The target is an archaeal proteasome assembly chaperone family protein.

Target sequence: MAVKIVESGKFNLKSPYLVEGFPGIGLVGTIAANFLVEHLNMEFFGYVTSEQFSPISSVHNYTPLHPARMYKSKKHNLVVLFSELIIPMKTIYPLSHEILAWAERRKAKQILSLGGINIKGEQDSVYGIASTSDLGKMLKKKGVKLIREGVTTGVSGVLLAECATKKFPAISLLSEAHADYMDPKGAAMVLDALSEVTNLKINTKELVKQGKEIESNVKKLLEQAKGADEEYKKASTLGPMYG

Starting minibinder sequence: SYQEILRAMLDQLERLRRSSKFFSRMASLYYEQLRFAIERGDPEDIEEAARNAESFIRQSRAYLASR

The predicted pose of the binder on its target:
Amino acid sequence: MAVKIVESGKFNLKSPYLVEGFPGIGLVGTIAANFLVEHLNMEFFGYVTSEQFSPISSVHNYTPLHPARMYKSKKHNLVVLFSELIIPMKTIYPLSHEILAWAERRKAKQILSLGGINIKGEQDSVYGIASTSDLGKMLKKKGVKLIREGVTTGVSGVLLAECATKKFPAISLLSEAHADYMDPKGAAMVLDALSEVTNLKINTKELVKQGKEIESNVKKLLEQAKGADEEYKKASTLGPMYG
Amino acid sequence: SYQEILRAMLDQLERLRRSSKFFSRMASLYYEQLRFAIERGDPEDIEEAARNAESFIRQSRAYLASR
């Protein structure tokens, strides 16, 4: 079952960064990638196709869009690939292979995966994984905390392992994010780390503002639920028992 | 019933589409993915679309609660 990157139009970049983001924890990867495309006014030039994908598109500003699509910026020497839909399980390996093959064909300078990781304390850290030790040293210098032990999944996880095997330059940037709601603050954090790694200049203030608004709404919801939960506990004479 | 669960997911996605300006496009995509799978009747496609919808709805809960 094939997964293919299809280009439309001329590819006019030399050794670009390839940034990718997929739905995951806090929707960080998709939020960050979409924000980057919009705020750099990047040009659509390709999409991902597979017979295993749902046959749907969206319309945005009168334009039909593939849910998994690619943009370029000659000014910033950057390619962004992202998906608004979760990648089907059966297509994860084929897509990971196709992304790496595409990056090799186009001689991408480096692959950079954006995503989230469950909060381990305060939401203040960006974690990283690198396909080579030299990239790991670079991440540490840029204030990214290296993951020593862990498990990664999905396209980004498989792709990073494939890149490590081939010694293709790749990193994963994983901001601490809330798993139970979309997290623009997490997206801002991972974009700030991307800015340090690539020397891009990205103003993330709007994402931080949106994150604070969502965080405030979540706190109100939790206070309402906490009050209801305390009332339920006072009324309950038995704890739940489940096999 | 399973059908009632699927209907509830569609209703939640439609509410997100109407009220969530930040991710309205994503809500529409997950709604149509699930609706299309249900219409075609393939159990494997429905299960996958429902899991995707549930994941997105869970991560969008704050927008639902504000309504």

Every structure and binding outcome described here is predicted by computation, and none has been measured.

## Step 1: Q12F and S55T

Binder Q12, in helix 1, makes no lasting target contact, while S55, in helix 3, grazes target I86. With Q12F and S55T, predicted binding is stronger, and this variant becomes the incumbent, the best design so far. Neither new residue holds a contact, although binder F22 now reaches target T30 and E84. The benefit may be indirect and cannot be assigned to either mutation.

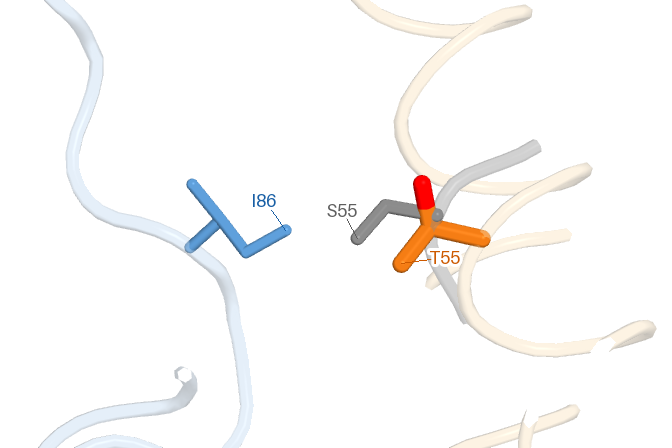
S55T beside target I86, with the old side chain gray, the new one orange and the target blue. Only one of the repeated predictions is pictured each time, with dashes for its possible hydrogen bonds; the text goes by what most predictions agree on, which may be fewer bonds.

## Step 2: F22L and E54A

Binder F22, in helix 2, lies against target T30, N34 and E84; E54, in helix 3, has no regular partner. Combining F22L with E54A lowers predicted affinity, so the incumbent stays. L22 only brushes target Q210. Lost packing could explain the decline, but E54A may also contribute.

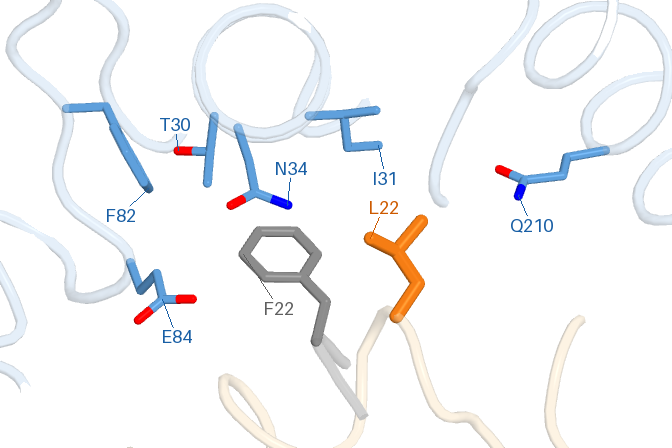
F22L with target T30, I31, N34, F82, E84 and Q210.

## Step 3: M26S and E48H

M26S shortens a helix 2 side chain nestled against target L27, T30 and E84, and E48H replaces a helix 3 residue hydrogen-bonded to the backbone of target M89. Predicted binding is far weaker, and both are discarded. The binder cannot be placed reliably. Small, polar serine probably leaves methionine's space unfilled, though its effect is not isolated.

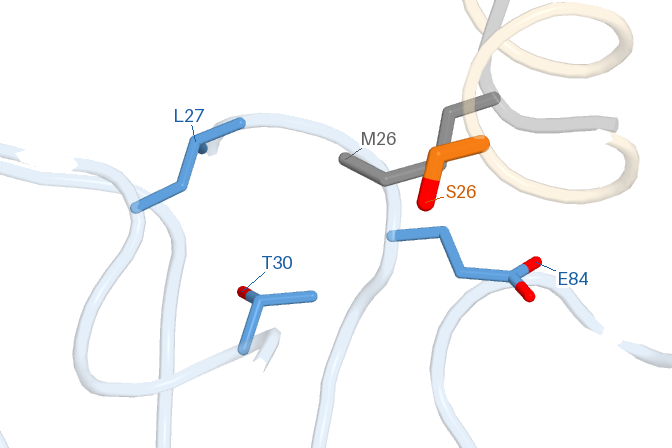
M26S overlaid on the incumbent's pose, with target L27, T30 and E84.

## Step 4: A8I

A8I enlarges a helix 1 residue that does not engage the target. Predicted affinity is higher, and the mutation joins the incumbent. I8 also stays clear of the target, and binder F22 and R25 lose some packing, so the contacts do not explain the gain.

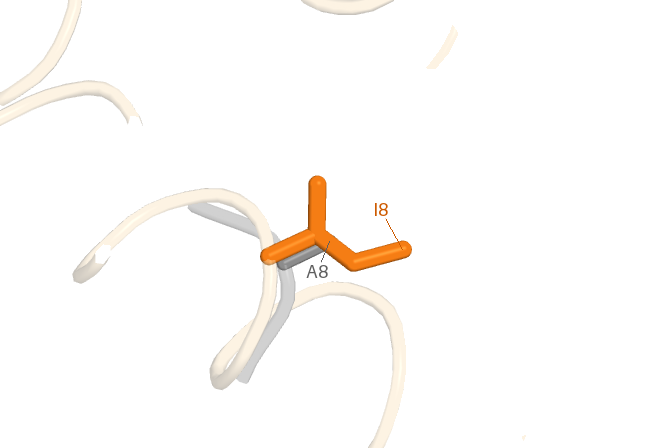
A8I, with no target residue near enough to draw.

## Step 5: E44R and E48K

E44R and E48K reverse charges in helix 3, where E44 skims target K90 and E48 skims target P88 and M89. Predicted binding is essentially unchanged, and the incumbent is retained. Neither new side chain finds a steady partner, suggesting that charge matters little at this edge.

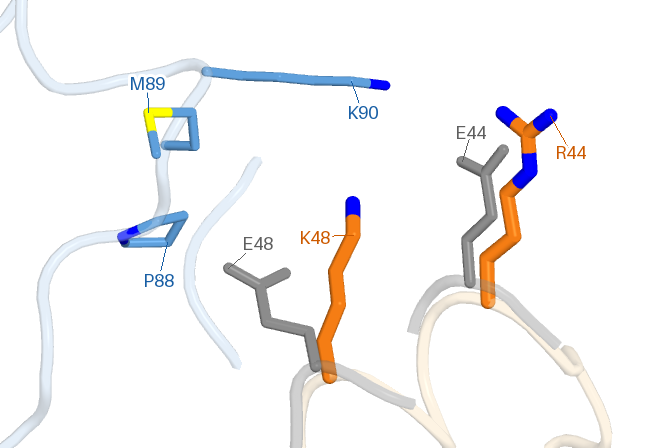
E48K and E44R near target P88, M89 and K90.

## Step 6: F23L and T55S

F23L alters a helix 2 ring resting on target I31 and M182, while T55S restores the original serine at a position currently out of contact. The pair gives weaker predicted binding and is dropped. L23 keeps M182 but loses I31, and S55 makes no lasting contact. Leucine may be too small to span this hydrophobic patch, although undoing part of step 1 could also matter.

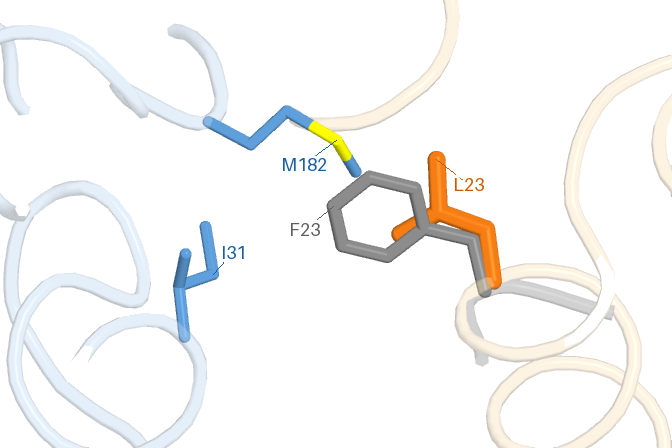
F23L with target I31 and M182.

## Step 7: M9Q

M9Q puts a polar amide in helix 1, where methionine has no persistent target contact. Predicted affinity is much lower, so M9 stays. The binder shifts: Q9 meets target Y232, I8 and F12 gain contacts nearby, and binder F22 and F23 lose packing against target T30, I31 and N34. One interpretation is that methionine supports the helical bundle that presents the binding face.

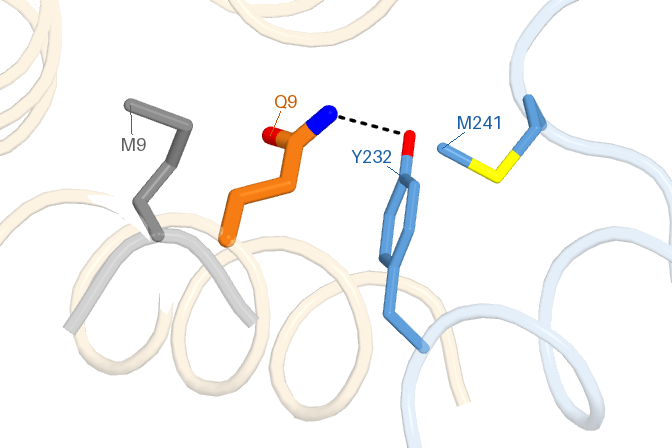
M9Q with target Y232 and M241, the old binder overlaid on the new pose.

## Step 8: F22L and F36Y

F22L and F36Y both fall in helix 2, where F22 contacts target T30, I31 and N34, and F36 leans on target P55. Predicted binding is stronger, and both enter the incumbent. L22 keeps the ring's partners and adds target E84, while Y36 stays on P55. Binder K21 now reaches target H60, and binder R25 hydrogen-bonds to N34. Leucine may let the helix settle more closely here, unlike in step 2, but the background and accompanying mutation both differ, and neither change earns sole credit.

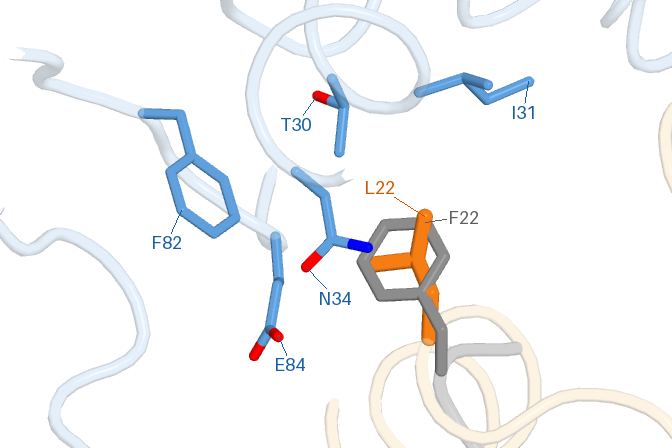
F22L among target T30, I31, N34, F82 and E84.

## Step 9: E54A

E54A removes a helix 3 carboxylate with no steady target partner. The result is far lower predicted affinity, and the incumbent keeps E54. Alanine makes no contact either, yet binder L22 loses target T30 and I31. Glutamate may help organize the binder itself, though the contacts do not show how. In hindsight, E54A could account for the decline in step 2.

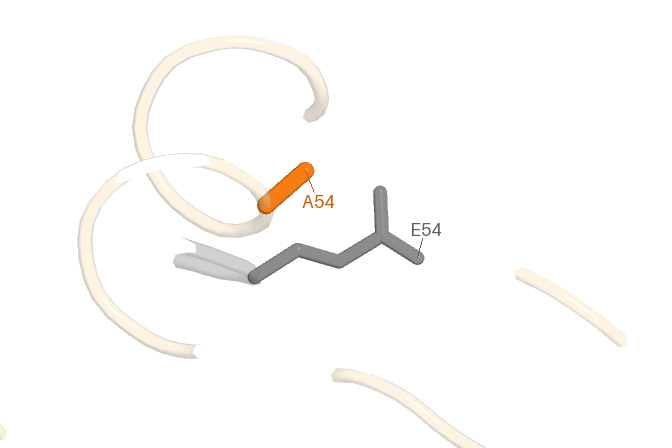
E54A, with no target residue close enough to show.

## Step 10: Y36L and N52T

Y36L replaces the ring lying on target P55, and N52T alters a helix 3 residue touching target I86. Predicted binding is much weaker, and neither is kept. T52 still meets I86, but L36 only grazes target P55 and I56. Aromatic faces pair well with proline, so losing the ring is a plausible cause; threonine's lower preference for helices is a less compelling one, since asparagine is also a poor helix former.

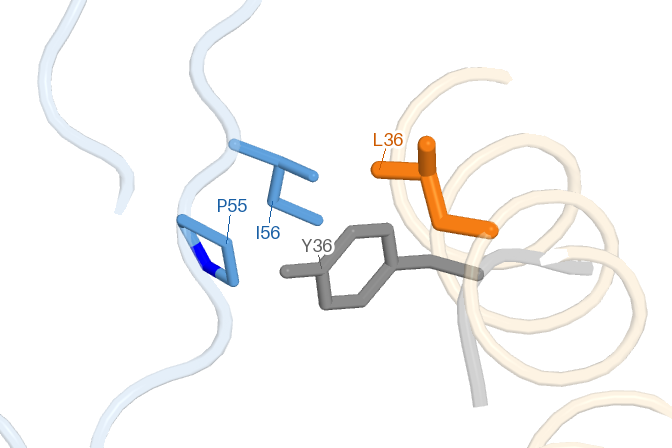
Y36L beside target P55 and I56.

## Step 11: M9Q

M9Q is now applied to the incumbent carrying L22 and Y36, in which M9 still lacks a steady contact. Predicted affinity is again far lower, and the mutation is rejected. Q9 brushes target Y232, while binder L22 loses target T30 and E84, and binder F56 loses target M182. Distant losses in both backgrounds support a structural role for methionine.

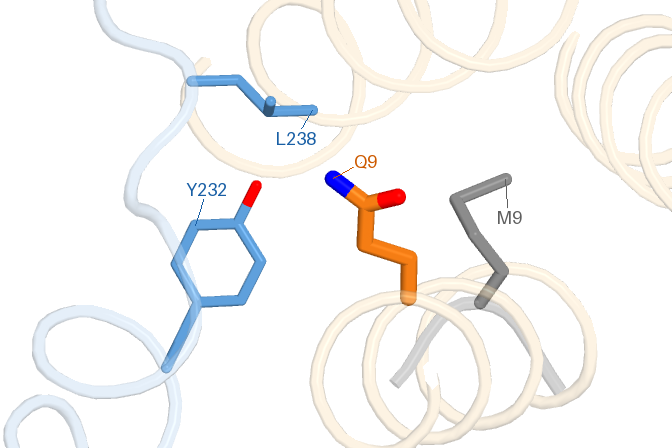
M9Q with target Y232 and L238, the old binder overlaid on the new pose.

## Step 12: R25I and L29A

R25I and L29A change the middle of helix 2. R25 forms a salt bridge with target E84, hydrogen-bonds to N34 and lies against H60; L29 sits among target I56, S57, S58, P67, E84 and L85. Far weaker predicted binding leaves the incumbent in place. I25 retains only H60, and A29 only L85. Lost polar bonds and an underfilled pocket probably both contribute.

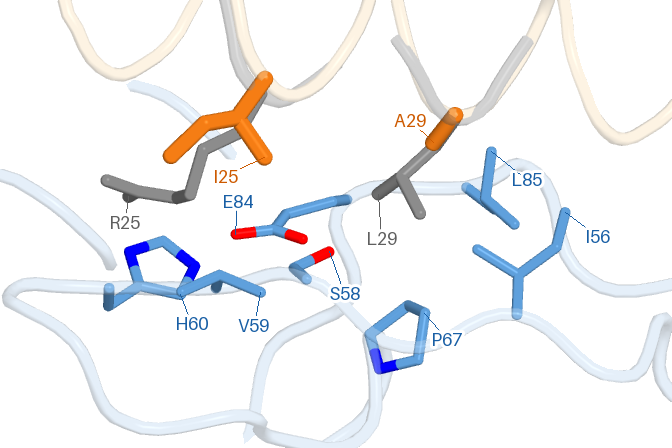
R25I and L29A with target I56, S58, V59, H60, P67, E84 and L85.

## Step 13: R25E and Q59H

R25E reverses a charge that pairs with target E84 but sits near target R69. Q59H, in helix 3, replaces a glutamine that hydrogen-bonds to the backbone of target G24 and touches L27 and Y181. Predicted affinity is lower, and both are set aside. E25 gains a salt bridge with R69 and a hydrogen bond to target H60, but faces E84's negative charge. H59 keeps the packing, adds target D180, and bonds to the backbone of target A179 instead of G24. These replacements apparently compensate only in part.

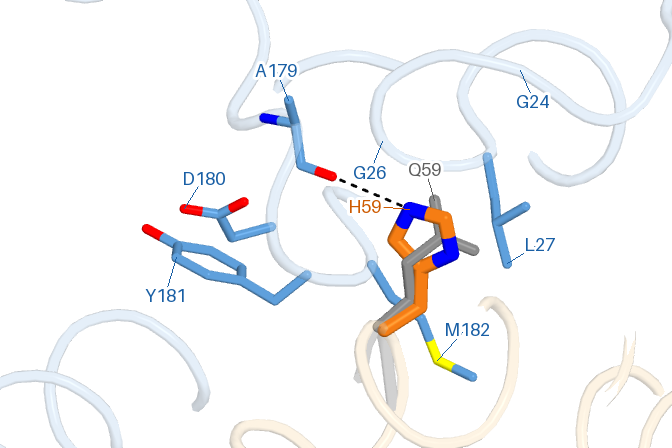
Q59H with target G24, G26, L27, A179, D180, Y181 and M182.

## Step 14: R61K

R61K preserves the charge of a helix 3 residue in glancing contact with target L221. Predicted affinity is about the same, so the incumbent stands. K61 has no lasting partner, suggesting that the original contact contributes little.

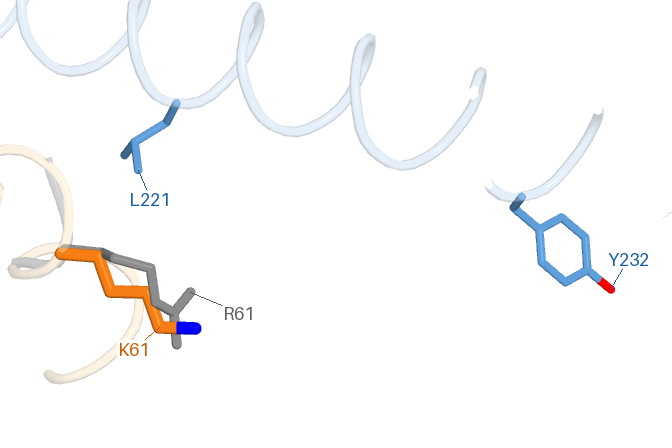
R61K with target L221 and Y232.

## Step 15: L22S and L29M

L22S replaces the leucine against target T30, I31, N34 and E84, while L29M lengthens the one in the pocket around target P67 and L85. Predicted binding is much weaker, and the pair is discarded. No dependable binding arrangement emerges. Serine may sacrifice needed nonpolar surface, or methionine may fit the pocket poorly.

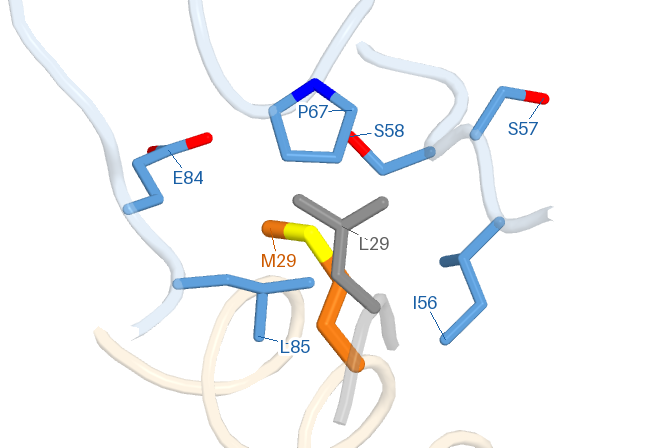
L29M with target I56, S57, S58, P67, E84 and L85.

## Step 16: M26W and L29I

M26W adds bulk where methionine meets target L27, T30 and E84, and L29I moves the side chain's branch point in the pocket around target P67. With these mutations predicted affinity is far lower, and neither is adopted. The binder's placement is too uncertain to assign contacts. Rigid tryptophan may crowd a site that flexible methionine fits, and isoleucine's shape may add strain.

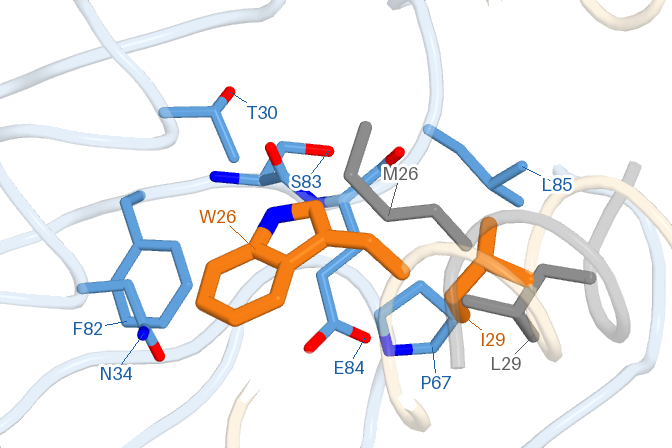
L29I and M26W overlaid on the incumbent's pose, with target T30, N34, P67, F82, S83, E84 and L85.

## Step 17: L22V

L22V shortens the side chain touching target T30, I31, N34 and E84. Predicted binding becomes far weaker, so L22 remains. The binder shifts, V22 meets target I214 instead, and binder L29 loses target S57. Hydrophobicity alone seems insufficient: valine has less reach than leucine or phenylalanine and is less suited to a helix.

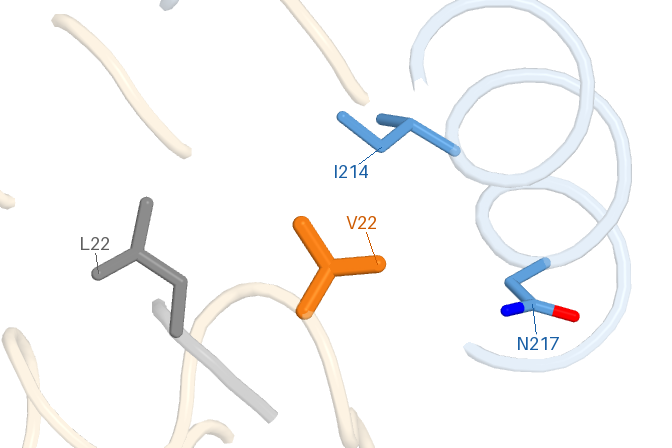
L22V with target I214 and N217, the old binder overlaid on the new pose.

## Step 18: K21I and F56N

K21I changes a helix 2 residue beside target H60, and F56N replaces a helix 3 ring covering target L27 and M182. Predicted affinity is much lower, and the incumbent holds. I21 still touches H60, whereas N56 loses L27 and only skims M182. A small amide on this hydrophobic patch is the likelier cause, although K21I is not tested alone.

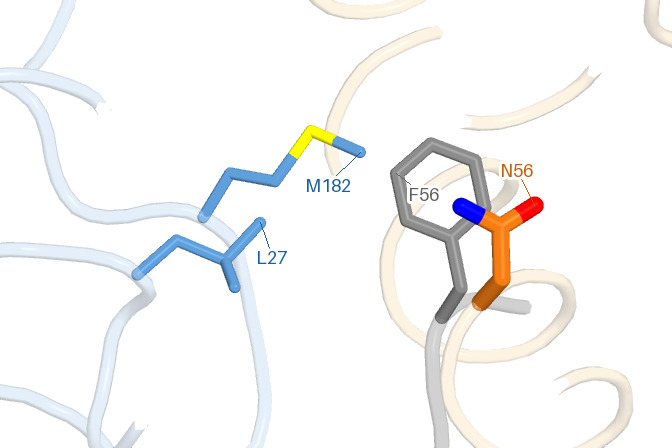
F56N with target L27 and M182.

## The resulting design

The best design is the incumbent from step 8, carrying A8I, Q12F, F22L, F36Y and S55T. Its predicted binding is far stronger than that of the starting design, and its interface is modelled with confidence.

Final sequence: SYQEILRIMLDFLERLRRSSKLFSRMASLYYEQLRYAIERGDPEDIEEAARNAETFIRQSRAYLASR

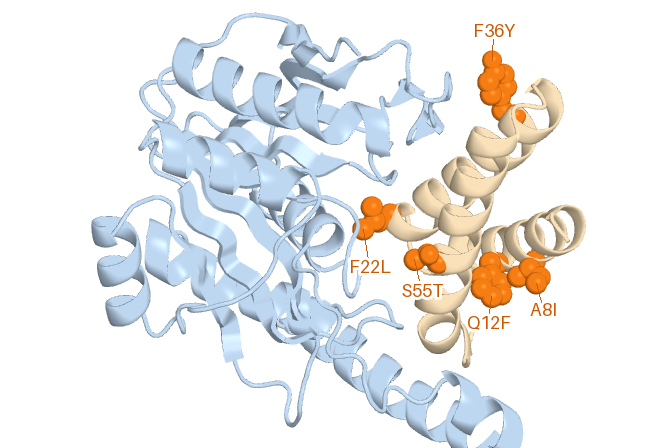
The final complex, with the target pale blue, the binder pale orange and the mutated side chains as orange spheres.

## What the predictions favor

Binder helix 2 carries much of the interface. The predictions favor closely fitting nonpolar side chains there: L22 and M26 around target T30, F23 across target I31 and M182, L29 beside target P67 and L85, and an aromatic residue at 36 on target P55. Binder R25 supplies a positive partner for target E84. Binder Y30 hydrogen-bonds to the backbone of target E84 and I86, and binder Q33 to target S54, though neither is tested by mutation.

On helix 3, the predictions favor a large hydrophobic residue at 56, against target L27 and M182, and glutamine at 59, bonding to the target backbone. Many of these preferences come from paired mutations and remain tentative. Binder positions 44, 48 and 61 tolerate the charged replacements tried.

Away from the interface, the predictions favor keeping binder I8, M9 and E54, along with the F12 and T55 pair. They argue against shrinking or overfilling the central nonpolar positions, making them polar, or assuming that a residue without target contacts is free to change.